A minibinder for a Streptomyces metal-responsive regulator

The target is a Cd(II)/Pb(II)-responsive transcriptional regulator from Streptomyces, or possibly one domain of it.

Target sequence: MDLSIGEVARRSGLSVHALRFYEREGLFANPVRRLSNGRRVYHEADVEWLAVCTKLRSSGMPLPVIRQYVELARQGPGNEHERLELLRRHERQVEAQIQELRETLEVMRYKVRIYEEHIARGEADRLWNPSSRSRPEPETSRDTP

Starting design: VFFFDDSQFNPFDRALLAALAPILGPIGIQILKWDIAIERYAENTPLTPADKEEEEEERRVRR

A model of the two together, with the target as the first chain:
């Protein structure tokens, strides 16, 4: 059940360079085996493990944190609470960024609503215009910063 | 307090990361750091003869 680096790249969606980087950074659960000619060979289980690492990477987990998680997993049973704490810390960071984005979205929704209301009332000239302050012009105002 | 070690990034990459951090946020900046680190590894790490053979095999079986 030996897989080449190209087959693993195709199955995992990782580039060959990313696979070599993952190996260099110690992110494989088991040492990567080599054929007698020096080429890498992988197991099916390596593909599943890479999917886990890649999901953690895609969630924005820092490389050193993933490396710590892998090291704890390699040490065997008994440190599950430490592994859980690494995951929970990252979960809290993701939650915090979701809250920041939600607040930003509400600001933008408010700005959009203000523009819609002024346009609907024919008061578009009262929107921000840095070139003209309080001039009642019934004609075109093309400046919108 | 353990943050991503920025010392492994060159000054251009650090400047880009600093400029984009307020836009991308803490999660997005870490994703960008991953992509940069892999790209710099690919640029700065010489291929061994076995690596070169692997690259040629990849090209032969690509569809």
């Amino acid at each position: 059940m030996d897989l080449s680096i190209g087959e693993v790249a195709r199955r995992s969606g990782l580039s060959v360079h990313a696979l070599r980087f993952y190996e260099r950074e110690g992110l494989f659960a088991n040492p990567v085996r080599r054929l007698s000619n020096g080429r890498r060979v992988y197991h099916e289980a390596d593909v599943e493990w890479l999917a886990v690492c890649t999901k953690l990477r895609s969630s924005g987990m820092p490389l050193p944190v993933i490396r710590q998680y892998v090291e704890l997993a390699r040490q065997g049973p008994g440190n599950e609470h430490e592994r859980l704490e690494l995951l929970r810390r990252h979960e809290r960071q993701v939650e915090a960024q979701i809250q920041e984005l939600r607040e930003t979205l509400e600001v933008m929704r408010y700005k959009v609503r203000i523009y819609e209301e002024h346009i609907a009332r024919g008061e578009a000239d009262r929107l921000w215009n840095p070139s003209s302050r309080s001039r009642p012009e019934p004609e075109t105002s093309r400046d919108t910063p | 307090v353990f943050f991503f070690d920025d010392s492994q990034f060159n000054p251009f990459d650090r400047a880009l990361l600093a400029a984009l951090a307020p836009i991308l946020g803490p999660i997005g900046i870490q994703i960008l750091k991953w992509d940069i680190a892999i790209e710099r590894y690919a640029e700065n790490t010489p291929l061994t003869p076995a690596d070169k053979e692997e690259e040629e095999e990849e090209r032969r079986v690509r569809r």

Every structure and outcome here is computed, and none is measured in a laboratory.

The 63-residue binder meets the target mainly with its second and third helices. In the second, I27 lies against target Q93, V94 and Q97, while W34, A37, I38 and Y41 gather around target F21, and D35 forms a salt bridge with target R57. In the third, D51, E54 and E55 face target R20 and R40.

1. Would you keep the G25L/Q30K variant or drop it? Result: Drop it; predicted binding suffers greatly. Binder G25 grazes target Q97, and Q30 rests against target G60 and P62. The variant cannot be placed reliably, so its contacts are unknown. Leucine may restrict a loop that needs glycine's flexibility, but either replacement could be responsible.

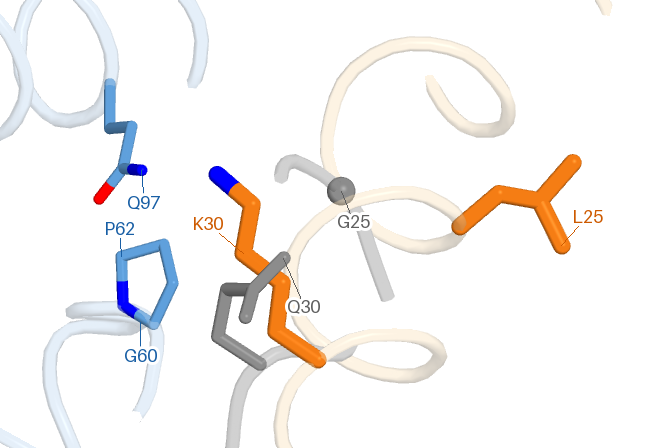
G25L/Q30K near target G60, P62 and Q97, with old side chains gray, new ones orange and target residues blue. In every panel, a dashed line is a polar contact in that particular model; a bond that most other predictions lack is treated as absent in the text.

2. How would you characterise the impact of I38L/D51S on the bound state? Result: The modelled bound state is greatly destabilised. Binder L38 touches target A18 and F21, as isoleucine does. S51 keeps a backbone hydrogen bond to target R20 but loses aspartate's salt bridges to R20 and R40. The missing charge is the likelier cause, and new hydrogen bonds elsewhere do not compensate.

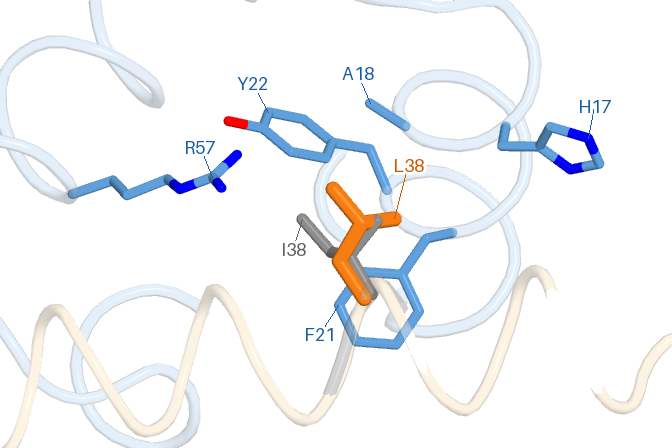
I38L among target H17, A18, F21, Y22 and R57.

3. Does F4M/I27M bring about stronger binding than that of the running best? Result: No; predicted binding roughly matches it, and the starting design stays. Binder M4 keeps target P64 but leaves P62, while M27 keeps target V94 and Q97 but leaves Q93. Both sites appear to tolerate this flexible hydrophobic side chain.

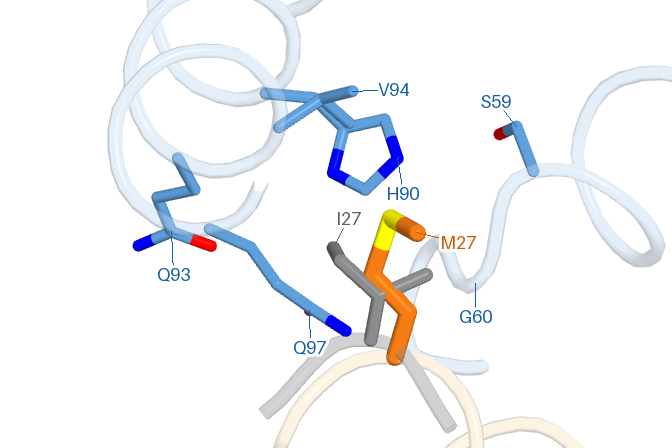
I27M near target H90, Q93, V94 and Q97.

4. Is binding to the target preserved in the A42M/E54I variant? Result: No, predicted binding is greatly reduced. Binder M42 meets target H17, as alanine does. E54 forms salt bridges with target R20 and R40 and a hydrogen bond to the R40 backbone, whereas isoleucine retains only a contact with target I5. A hydrocarbon probably makes a poor partner for these arginines.

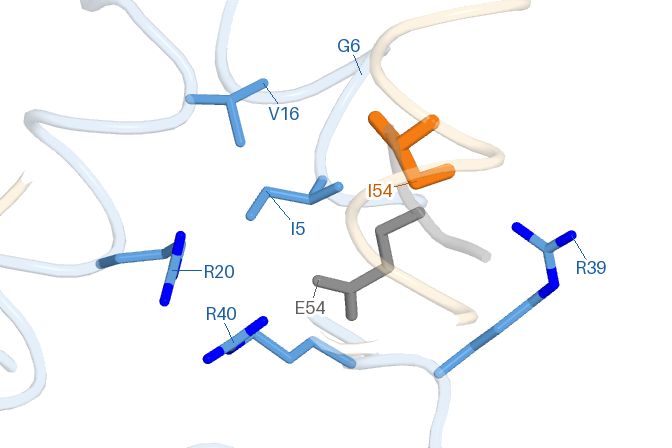
E54I beside target I5, R20, R39 and R40.

5. Would you keep I31T/A50G or drop it? Result: Keep it; predicted binding improves, making this the running best. Both side chains shrink. Binder T31 only skims target R57, S58 and G60, where isoleucine rests on G60, and G50 trades alanine's contact with target G38 for a light touch along N37 to R39. Binder E53 now reaches target N37. These modest shifts do not clearly explain the gain.

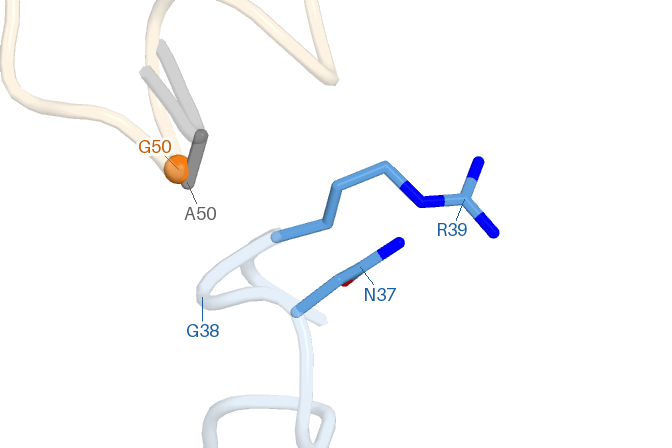
A50G beside target N37, G38 and R39.

6. What impact does T31R/W34F have on the bound state? Result: The modelled bound state is stabilised, and both replacements carry forward. Binder R31 settles against target S58 and G60, which threonine hardly reaches. F34 keeps target F21, R57 and L63 and adds Y22, but gives up tryptophan's contacts with L27 and I66 and its hydrogen bond to the M61 backbone. Arginine's reach, the smaller ring's fit or both may help.

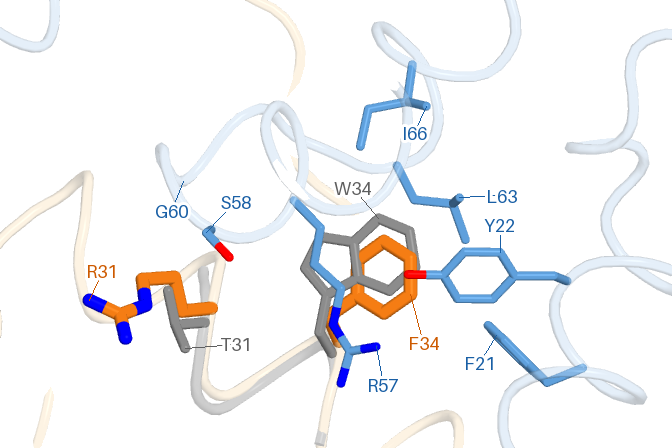
T31R/W34F among target F21, Y22, R57, S58, G60, L63 and I66.

7. Does G50Q/E54K bring about stronger binding than that of the running best? Result: No, predicted binding weakens sharply. Binder Q50 stays at the fringe of target N37 and R39. K54 loses glutamate's salt bridges and finds no stable partner, and binder E55 also loses its bridge to target R20. A positive charge is probably repelled by this arginine cluster.

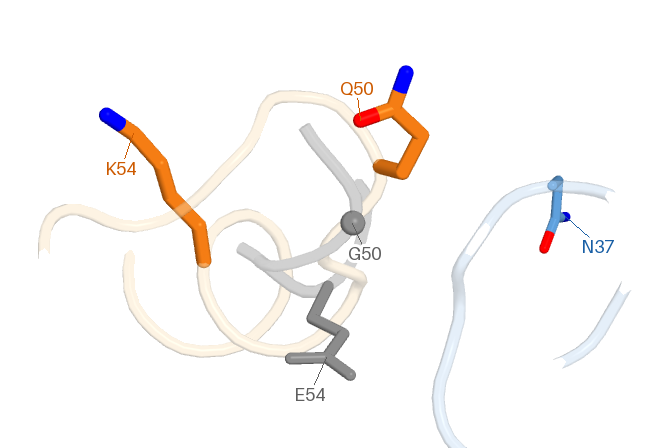
G50Q/E54K with target N37, the old binder laid onto the new pose.

8. Is binding preserved in the R31Y/G50F variant? Result: No, predicted binding falls steeply. Binder Y31 touches target R57 and S58 but leaves G60. F50 presses against target N37 and G38, while binder E53 loses N37 and R39. A ring in place of glycine may crowd this stretch of the target, though tyrosine could share the blame.

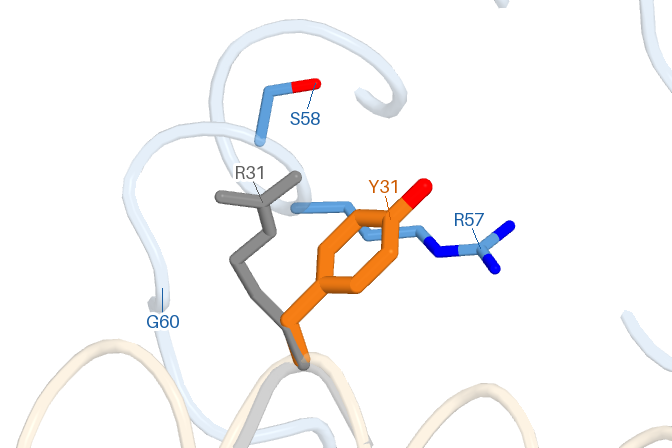
R31Y beside target R57, S58 and G60.

9. Would you keep E53A/E57F or drop it? Result: Keep it; predicted binding improves, and this becomes the running best. Binder A53 retains target N37 but releases R39. F57 lies against target S4 and R39, where glutamate only brushes R39, and aromatic rings can pair well with arginine. Farther away, binder F3 gains target R67 and F4 gains a backbone hydrogen bond to target E25, so the benefit may not be local.

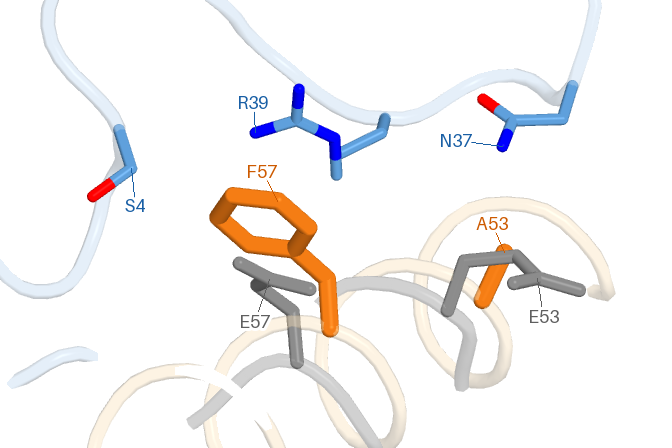
E53A/E57F beside target S4, N37 and R39.

10. How does A37T/E54Y affect the bound state? Result: The modelled bound state is greatly destabilised, and no dependable placement emerges. Threonine adds a polar branch where binder A37 meets target F21, while tyrosine removes the charge with which E54 holds target R20 and R40. The lost charge fits the earlier results at 54, but there are no new contacts to check.

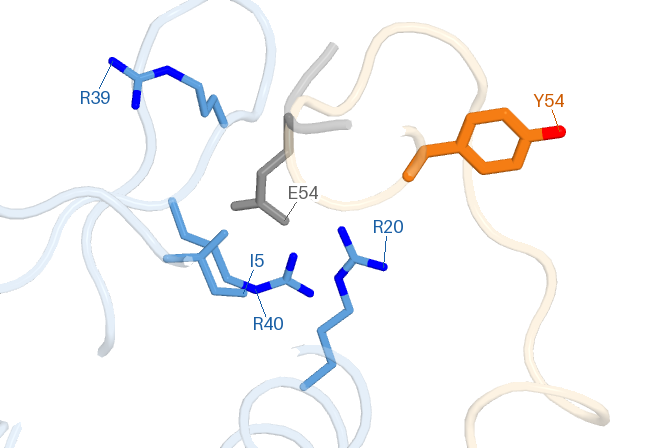
E54Y near target I5, R20, R39 and R40, the variant laid onto the earlier design's pose.

11. Does F3R/F57E bring about stronger binding than that of the running best? Result: No; predicted binding is about level, and the running best stays. Binder R3 leaves target E25 and remains against R67, despite their like charges. E57 keeps target R39 but loses S4, and binder D51 regains a backbone hydrogen bond to target R20. Neither ring seems essential, although the replacements might offset each other.

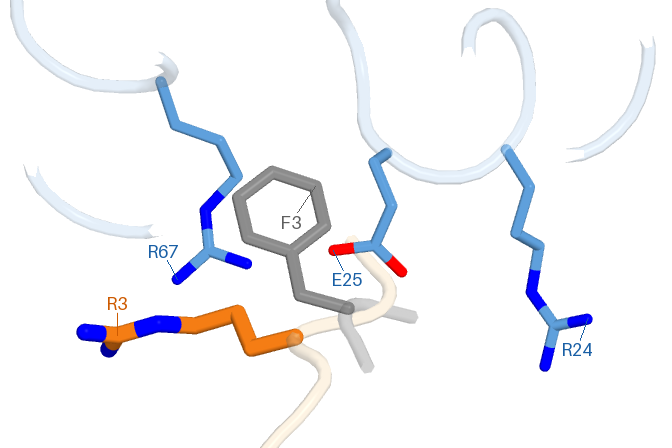
F3R near target R24, E25 and R67.

12. Is binding preserved in the P26E/Q30R variant? Result: No, predicted binding is reduced. Binder E26 largely loses proline's contact with target Q97. R30 keeps target G60 and P62 and adds a hydrogen bond to Q93, but binder F4 parts from target F21 and E25. Proline may help shape the start of the second helix, though its role is not isolated.

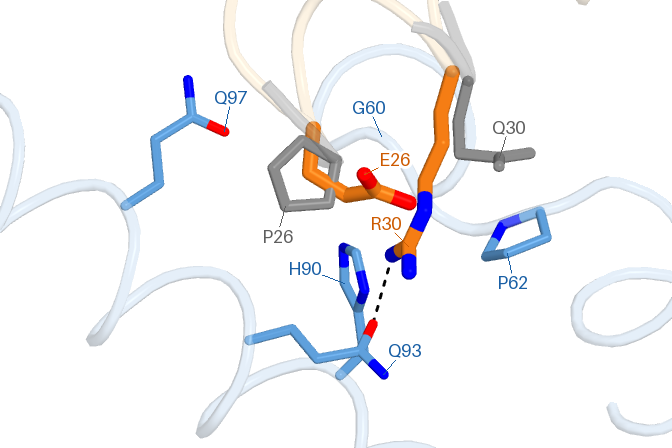
P26E/Q30R near target G60, P62, H90, Q93 and Q97.

13. Would you keep E54L/E58F or drop it? Result: Drop it; predicted binding suffers badly. Binder L54 only grazes target G6 and R39, without glutamate's salt bridges. F58 touches target G6 and E7 but loses the hydrogen bonds to S4 and the G6 backbone. Greasy side chains seem unable to stand in for these polar links.

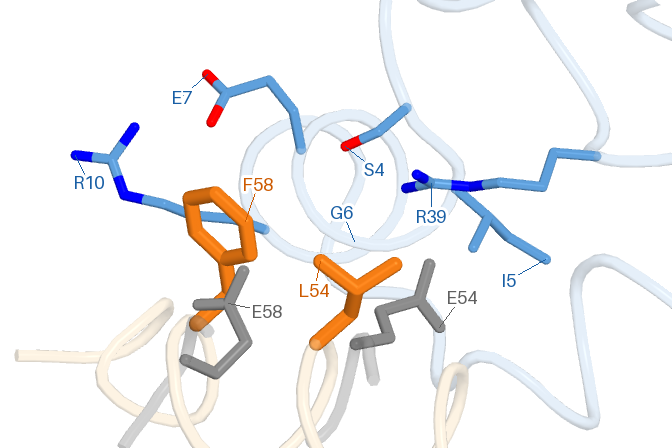
E54L/E58F near target S4, I5, G6, E7 and R39, the old binder laid onto the new pose.

14. How would you characterise the impact of R31K/G50Y? Result: The modelled bound state is destabilised. Binder K31 keeps target S58 and G60 and adds a hydrogen bond to the S58 backbone. Y50 presses on target N37 and G38, as phenylalanine does in trial 8, and binder F3 and F4 lose contacts. Crowding at 50 is again plausible, but unproven.

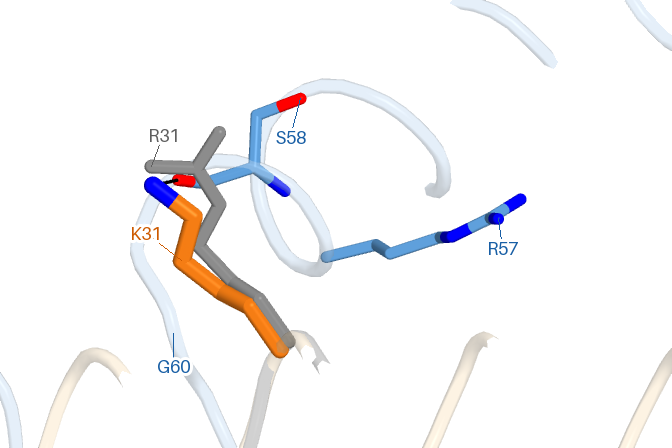
R31K beside target R57, S58 and G60.

15. Does F34W/A53E bring about stronger binding than that of the running best? Result: No, predicted binding weakens. Binder W34 recovers target L27, I66 and the hydrogen bond to the M61 backbone, while E53 touches target N37 just as alanine does. However, binder F3 loses target R67, and F4 loses F21 and E25. Richer contacts at one site need not improve the whole interface.

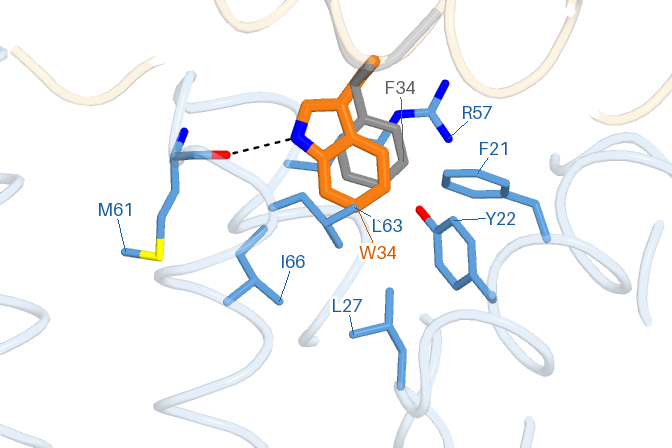
F34W among target F21, Y22, L27, R57, M61, L63 and I66.

16. Is binding preserved in the E54Q/E58Y variant? Result: No, predicted binding is greatly reduced. Binder Q54 keeps glutamate's contacts with target I5, R39 and R40, including the hydrogen bond to the R40 backbone, but cannot form salt bridges. Y58 rests on target G6 and loses glutamate's hydrogen bonds. Shape without charge appears insufficient at 54, although the change at 58 may contribute.

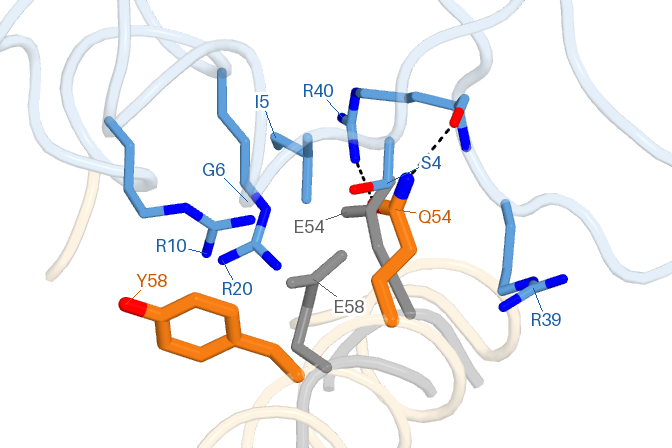
E54Q/E58Y among target S4, I5, G6, R20, R39 and R40.

17. Would you keep L24M/F34V or drop it? Result: Drop it; predicted binding suffers. Binder M24 loses leucine's backbone hydrogen bond to target Q97. V34 touches only target R57, leaving F21, Y22 and L63. Valine is probably too short to fill this hydrophobic site.

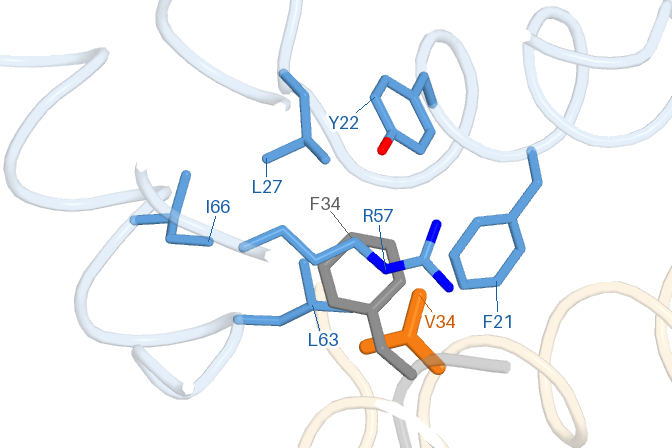
F34V near target F21, Y22, R57 and L63.

18. What impact does R31Q/F57E have on the bound state? Result: The modelled bound state is destabilised. Binder Q31 makes a hydrogen bond to the backbone of target S58 but leaves G60. E57 gains a salt bridge with target R39 and loses S4, while binder F4 slips off target F21 and E25. Because F57E is tolerated alongside F3R in trial 11, suspicion falls mainly on losing R31.

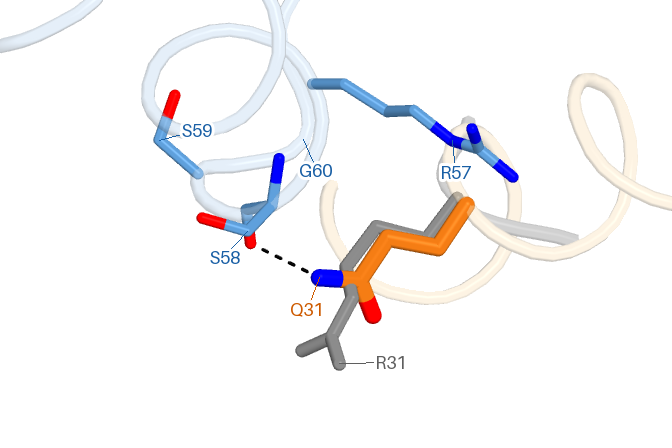
R31Q beside target R57, S58, S59 and G60.

The overall best is the design from trial 9, carrying I31R/W34F/A50G/E53A/E57F. It is predicted to bind far better than the starting design, with a confidently modelled interface.

Final design: VFFFDDSQFNPFDRALLAALAPILGPIGIQRLKFDIAIERYAENTPLTPGDKAEEEFERRVRR

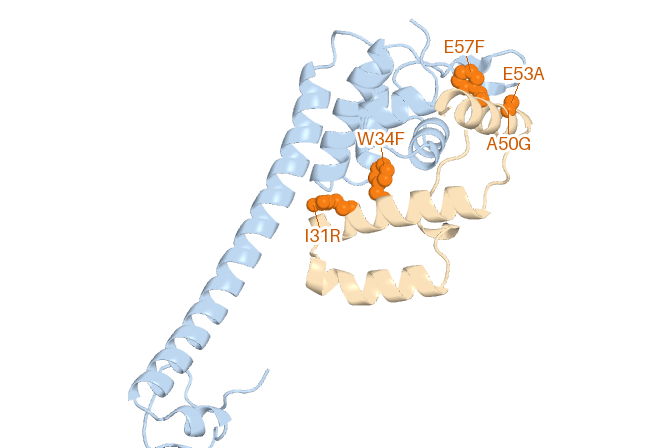
The whole final complex, with the target pale blue, the binder pale orange and side chains that differ from the start as orange spheres.

What does this target want from a binder? The predictions favor acidic side chains facing target R20 and R40, above all binder E54, supported by D51 and E55. Every variant that replaces E54 or D51 fares far worse, though each carries a second replacement. Binder E58 supplies hydrogen bonds near target S4 and G6, and D35 pairs with target R57.

Around target F21, the predictions favor a hydrophobic face built from binder F34, A37, I38 and Y41, with an aromatic ring at 34. They also favor arginine at 31, along target S58 and G60, and glycine at 50, beside target N37 and G38. Binder L24, P26 and I27 hold the edge near target Q97, while positions 3 and 57 appear more forgiving. The changes to avoid are neutral or positive side chains at 54, loss of charge at 51, bulky rings at 50 or 58, and a short side chain at 34.